Refining a minibinder against a bacterial N-acetyltransferase family protein

Target sequence: MEMIRLATQEDLQQITAIYNQAVLAKFETADTDPVSVESRENWLAVHPADQYPVIVYEYAGIVRGWCSISPYRRGRGALRFTAEISYYVDRDMRGRGIGGRLLESAIALAASLGFRNLFAIVLDRNHPSIRLLEKSGFRKWGEMPGVADFDGDECGHLYYGKRIAHSASL

Starting binder, 65 residues: MSLLTKMLLLMMKSPRFRAAYRAYKRELKKIRKKYGFSKEGEEEMEKAFEKFKKIAKAFIAAEKR

Predicted structure:
Amino acid sequence: MEMIRLATQEDLQQITAIYNQAVLAKFETADTDPVSVESRENWLAVHPADQYPVIVYEYAGIVRGWCSISPYRRGRGALRFTAEISYYVDRDMRGRGIGGRLLESAIALAASLGFRNLFAIVLDRNHPSIRLLEKSGFRKWGEMPGVADFDGDECGHLYYGKRIAHSASL
Amino acid sequence: MSLLTKMLLLMMKSPRFRAAYRAYKRELKKIRKKYGFSKEGEEEMEKAFEKFKKIAKAFIAAEKR
Repeated sequence: MEMIRLATQEDLQQITAIYNQAVLAKFETADTDPVSVESRENWLAVHPADQYPVIVYEYAGIVRGWCSISPYRRGRGALRFTAEISYYVDRDMRGRGIGGRLLESAIALAASLGFRNLFAIVLDRNHPSIRLLEKSGFRKWGEMPGVADFDGDECGHLYYGKRIAHSASL
Repeated sequence: MSLLTKMLLLMMKSPRFRAAYRAYKRELKKIRKKYGFSKEGEEEMEKAFEKFKKIAKAFIAAEKR
């Protein structure tokens, strides 16, 4: 009963709720305070489906995970073939391979849109996310030690990247 | 490529597949309204999903022509 599809405005309450689980868990996203559904309305509007889509995973018609494809740096023409991915899975549904299915779909969708590189920025304490990225063929491209602070507990950002291609000649 | 990813790419390019998906979603809503979150409701949703998967595979096969 699984489906992956484009996000719509009707998904924003679930998208926000899932994201806020990661906020409250610490060491999963750099935000420290839960975000509002209203803040996500503008956020979805700047992810046009033909360029920077947001996709959702649903099970039996209920959204349980999502993945966004975002520009690396808007307005930087040399970077136009590189996108950032972010992904989150409902806590009650973790450990079921949903993240891997979202990443497979996001990679294929990004390739169909003409992207050549994907990267994720992950906190260095987020071991499940790091393992998922490595299993999905991402490799560490960079690191910024000590850049995040959770109530005096510092951690770093890791940049995991994947060269994605239109052809077999990578 | 998984069936999930193939269906996503079909959704991007096929208005007819999007319509088939909407019909499937309407059936899920009817099952939820009638059965709630019961075991019987889950079995009925699984039957509806198997029918939808057959439709998706037919769309995928038709792309080769």

The target site comprised strand residues E2 to L6, I55 and Y57 to Y59, loop residues M1, A60 and G61, and a helix face running from R101 to S112. The binder laid its first helix across the strands and that helix face. Its second helix reached target R5, E58 and A60, and its third met target M1 and E2. All structures and binding outcomes here were predicted by computation, not measured. Each step edited the parent, meaning the best binder so far, and was compared with it.

Swapping in L4I/L8Q, both in the first helix, gave a far weaker predicted binder. The new I4 kept the leucine's contacts and added target Y57. Binder L8 had nestled among target I4, R5, I55, S105 and L109, whereas Q8 held only I4, and binder L9 lost target L109. A polar amide probably suited this largely hydrophobic pocket poorly.

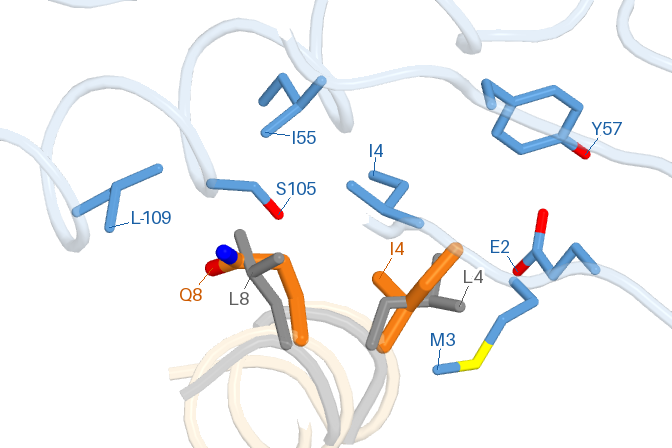
L4I/L8Q near target I4, I55 and L109, with old side chains gray, new ones orange and target residues blue. These views use one predicted model apiece and draw its polar contacts as dashes; a bond that most other predictions lack is treated as absent in the text.

When introduced into the parent, K25E/F49V severely impaired predicted binding. In the second helix, K25 had formed a salt bridge with target E58, despite lying near the positive target R5. E25 made no lasting contact, plausibly repelled by E58, and binder Y21 and R32 lost their hydrogen bonds to the target. In the third helix, the smaller V49 kept target M1 but lost E2.

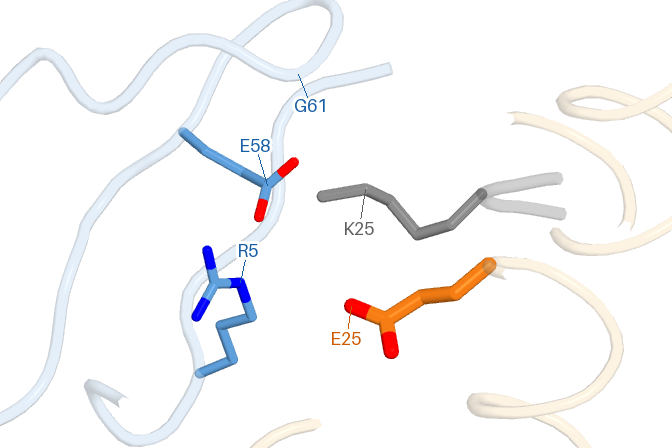
K25E beside target R5, E58 and G61.

Predicted binding after L4T/M12L was weaker. T4 hydrogen-bonded to target E2 but gave up the leucine's packing against E2 and R101. Further along the first helix, L12 touched target L6 without reaching L109 as methionine had. The new polar contact apparently did not repay the lost packing.

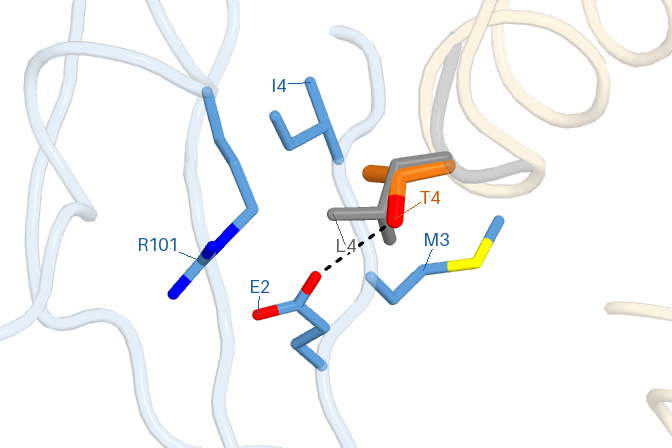
L4T beside target E2, M3, I4 and R101.

The E46Q/F49L variant was predicted to bind the target worse. In the third helix, Q46 settled against target M1, which the glutamate had only grazed, but L49 lost the ring's contact with target E2. Binder L4 also slipped off target R101, and binder M11 off target M3.

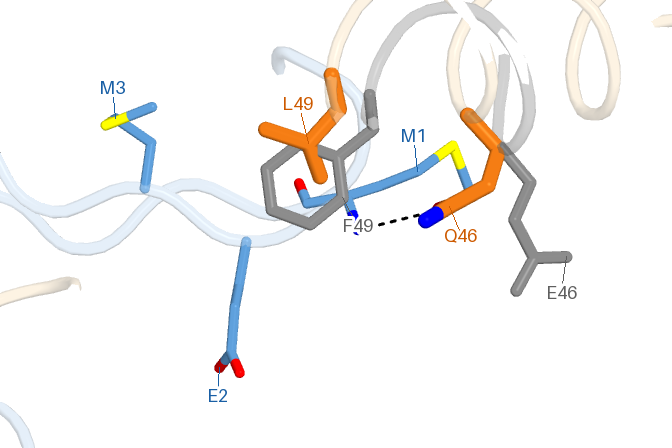
E46Q/F49L beside target M1, E2 and M3.

With L4F/F49Y swapped in, the binder ended up weaker in the prediction. Y49 kept the phenylalanine's packing and added a hydrogen bond to the backbone of target E2. F4, however, lost target M3, perhaps because a rigid ring fitted the leucine's space poorly.

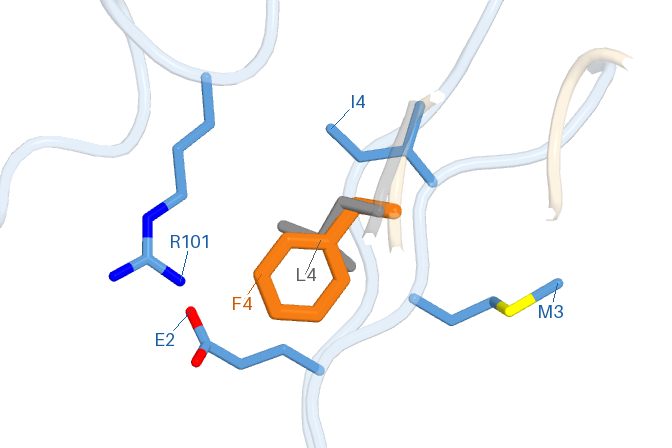
L4F beside target E2, M3, I4 and R101.

Introducing S2G/R32T impaired predicted binding. In the binder's opening loop, S2 had hydrogen-bonded to target E104, which glycine could do only through its backbone. In the second helix, the long R32 had donated a hydrogen bond to the backbone of target A60, and the short threonine made no stable contact. Either loss could have mattered.

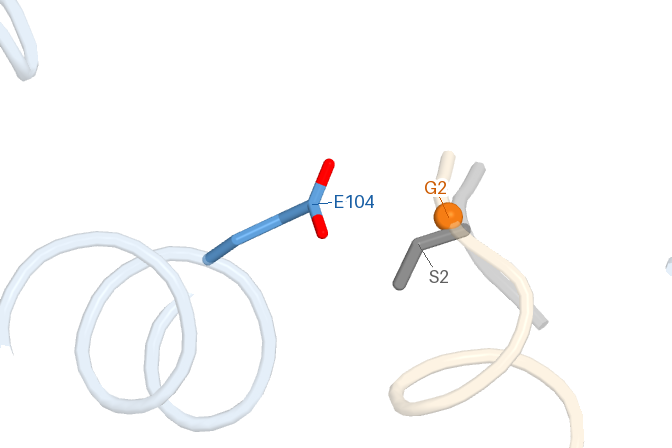
S2G beside target E104.

Binding after L8F/I60L was predicted to be stronger, and this variant became the parent. F8 touched the same target residues as leucine had, I4, R5, I55, S105 and L109, and its larger ring may have filled the pocket more fully. Binder S2 gained a backbone hydrogen bond to target E104, and binder L4 reached target Y57, although binder L9 and M12 let go of target L109. Position 60, in the third helix, stayed clear of the target, making F8 the likelier cause, but it was not tested alone.

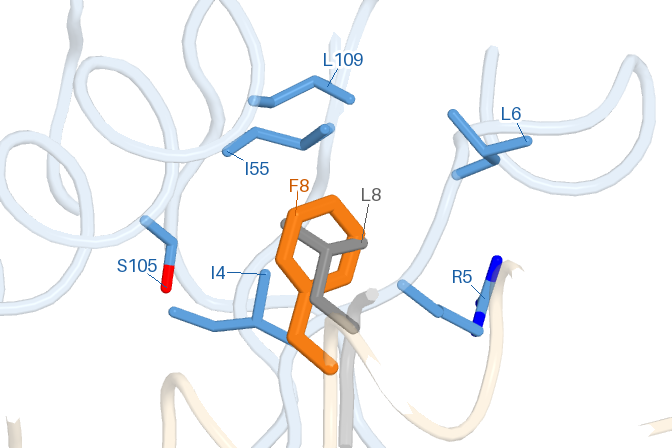
L8F among target I4, R5, I55, S105 and L109.

The S2K/E46V variant was predicted to bind far worse. It could not be placed reliably on the target, so its contacts offered no explanation. In the parent, S2 had held target E104 through both side chain and backbone, while E46 only brushed target M1. Lysine might seem a natural partner for E104, but it may have disrupted the serine's close fit.

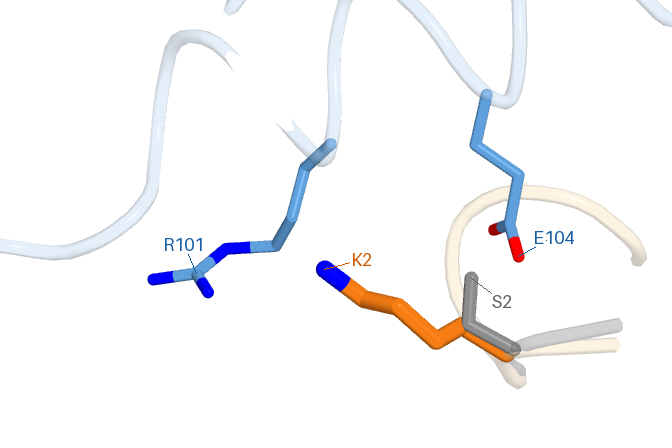
S2K, laid onto the parent's pose, near target R101 and E104.

Swapping in L4V/F49L left a much weaker predicted binder. The shorter V4 no longer reached target Y57, and L49 again lost target E2. Binder L28 and R32 also came away from target A60, suggesting that trimming both side chains disturbed the wider fit.

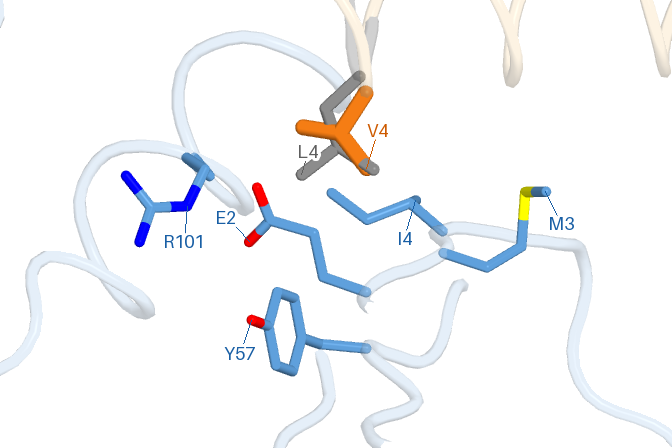
L4V beside target E2, M3, I4, Y57 and R101.

When introduced into the parent, Y21W/E42L reduced predicted binding. W21 still lay against target M3 and R5 but lacked the tyrosine's hydrogen bonds to target R5 and E58. The hydroxyl probably suited this charged pair better than a bulkier ring did. Binder L28 and R32 again lost target A60, while position 42, in the third helix, only skimmed target M1 before and after.

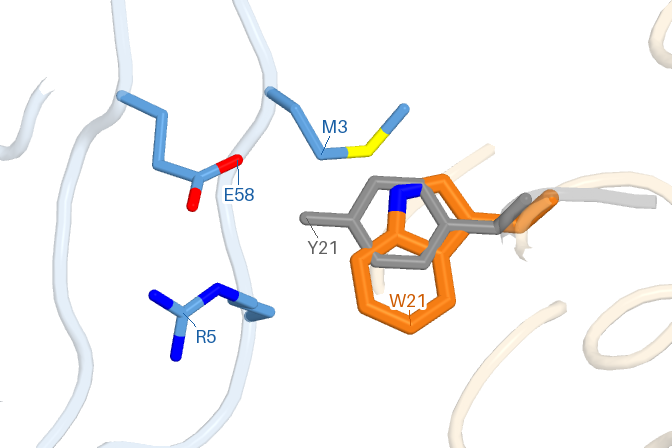
Y21W beside target M3, R5 and E58.

Modelled binding after L9F/F49Y was stronger, and both edits joined L8F/I60L in the new parent. L9 had scarcely met the target, whereas F9 rested on target A108 and L109, a nonpolar patch of helix suited to a broad ring. Y49 again hydrogen-bonded to the backbone of target E2, and binder M12 regained target L109. Neither edit was isolated, but the result suggested that L4F had been the liability in L4F/F49Y.

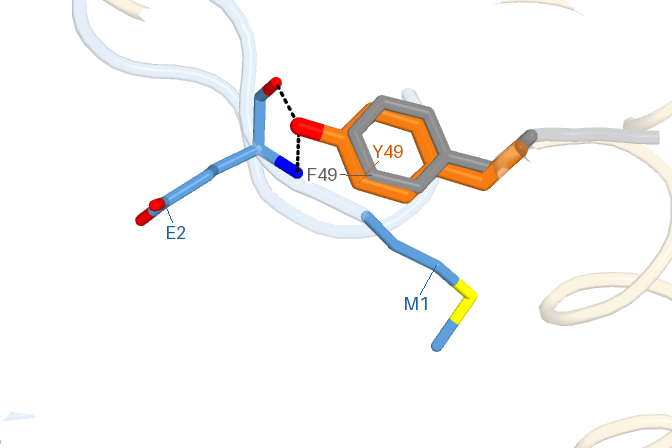
F49Y beside target M1 and E2.

The M1L/M45F variant was expected to bind the target worse. At the binder's tip, L1 leaned on target E104, which methionine had hardly touched. In the third helix, F45 kept the methionine's contact with target M1 and added A60. These added contacts did not explain the decline.

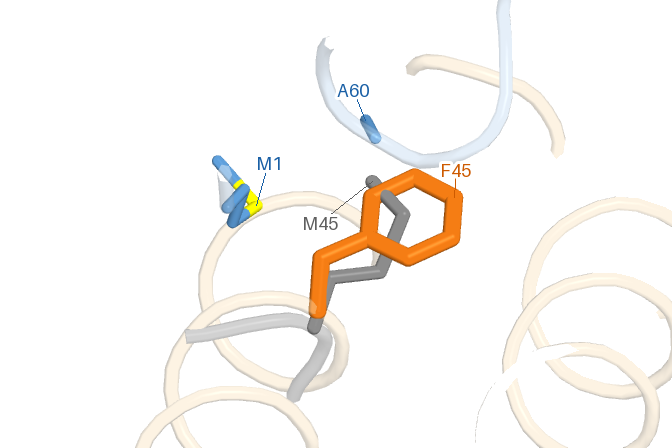
M45F beside target M1 and A60.

With M1L/K64A swapped in, predicted binding stayed about the same, and the parent was kept. L1 lay against target E104 and A108, while position 64, near the binder's far end, was off the interface either way. M1L therefore looked tolerated, which pointed to M45F as the probable cost in the previous step.

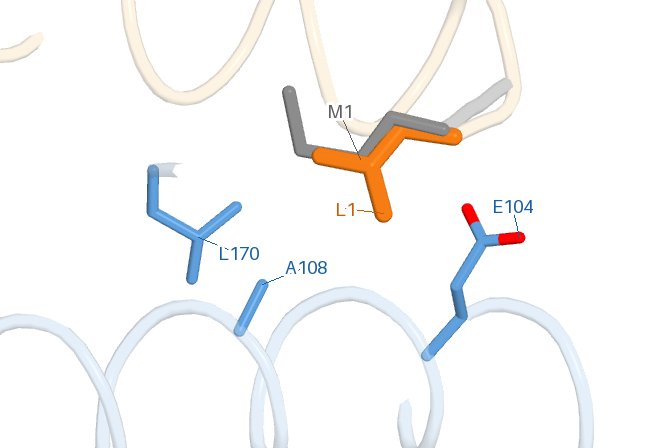
M1L near target E104, A108 and L170.

Introducing E46I/Y49I sharply impaired predicted binding. I46 made no lasting contact, and I49 kept target M1 but lost both the packing and the hydrogen bond at target E2. Binder M45 also left target M1, and binder R32 left target A60. Like valine and leucine, isoleucine at position 49 seemed unable to span what an aromatic ring could.

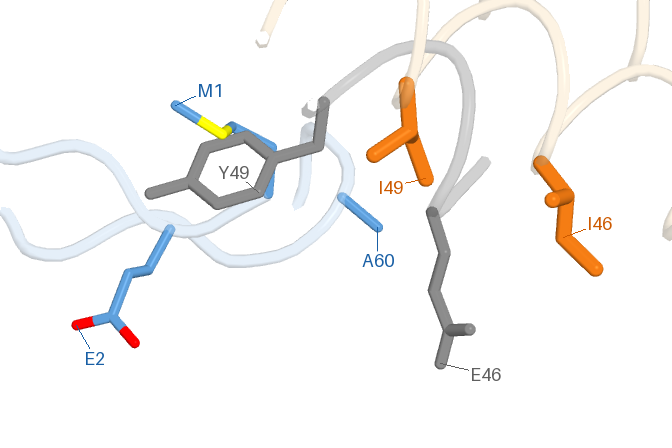
E46I/Y49I near target M1, E2 and A60.

Predicted binding after M45Q/E46D was weaker. Q45 still lay against target M1, D46 remained marginal, and binder Y21 lost its hydrogen bond to target R5. The contacts explained little, though a polar glutamine may have been a poorer partner for the target's methionine.

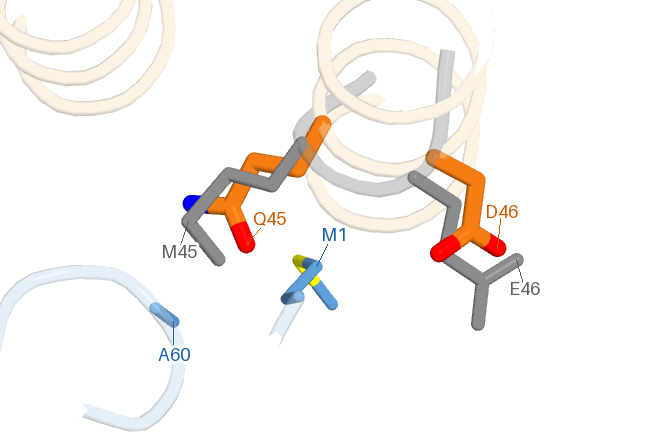
M45Q/E46D near target M1 and A60.

The F8Y/F9V variant was predicted to bind the target far worse. Y8 kept the phenylalanine's neighbours but brought a hydroxyl into a mostly nonpolar pocket, with no hydrogen bond to the target. The small V9 lost target A108 and L109, and binder M12 lost target L109 too. Both edits may have contributed.

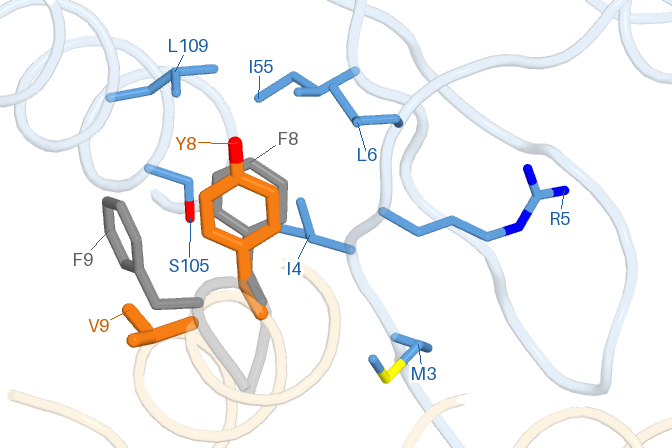
F8Y/F9V near target I4, R5, I55 and L109.

The best design overall carried L8F/L9F/F49Y/I60L. It had a confidently modelled interface and was predicted to bind better than the starting binder.

Final binder: MSLLTKMFFLMMKSPRFRAAYRAYKRELKKIRKKYGFSKEGEEEMEKAYEKFKKIAKAFLAAEKR

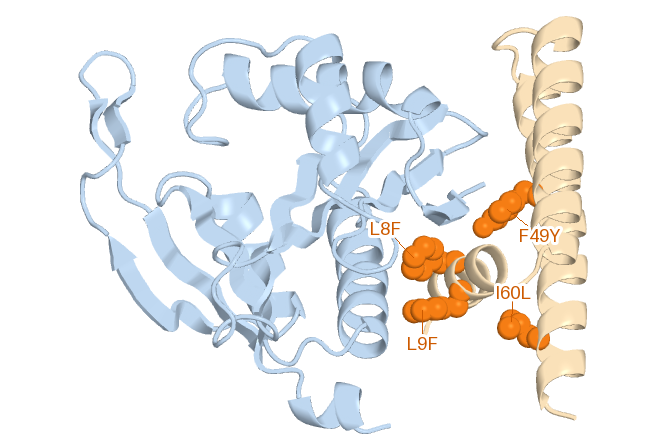
The final complex, with the target pale blue, the binder pale orange and side chains that differ from the start as orange spheres.

Because edits came in pairs, preferences at single positions remained inferences. The predictions favored a hydrophobic first helix on the binder: phenylalanine at 8 against target I4, I55 and L109, phenylalanine at 9 over target A108 and L109, and leucine at 4 along target E2 to I4. They favored an aromatic ring at binder position 49 across target M1 and E2, with tyrosine adding a backbone hydrogen bond, and a flexible, nonpolar methionine at 45. Around this packing, they favored keeping the binder's polar contacts: S2 with target E104, Y21 with target R5 and E58, K25 with target E58, and R32 with the backbone of target A60. They argued against polar groups at binder position 8, a small side chain at 9, aliphatic residues at 49, an acid at 25, and the replacements tried for L4.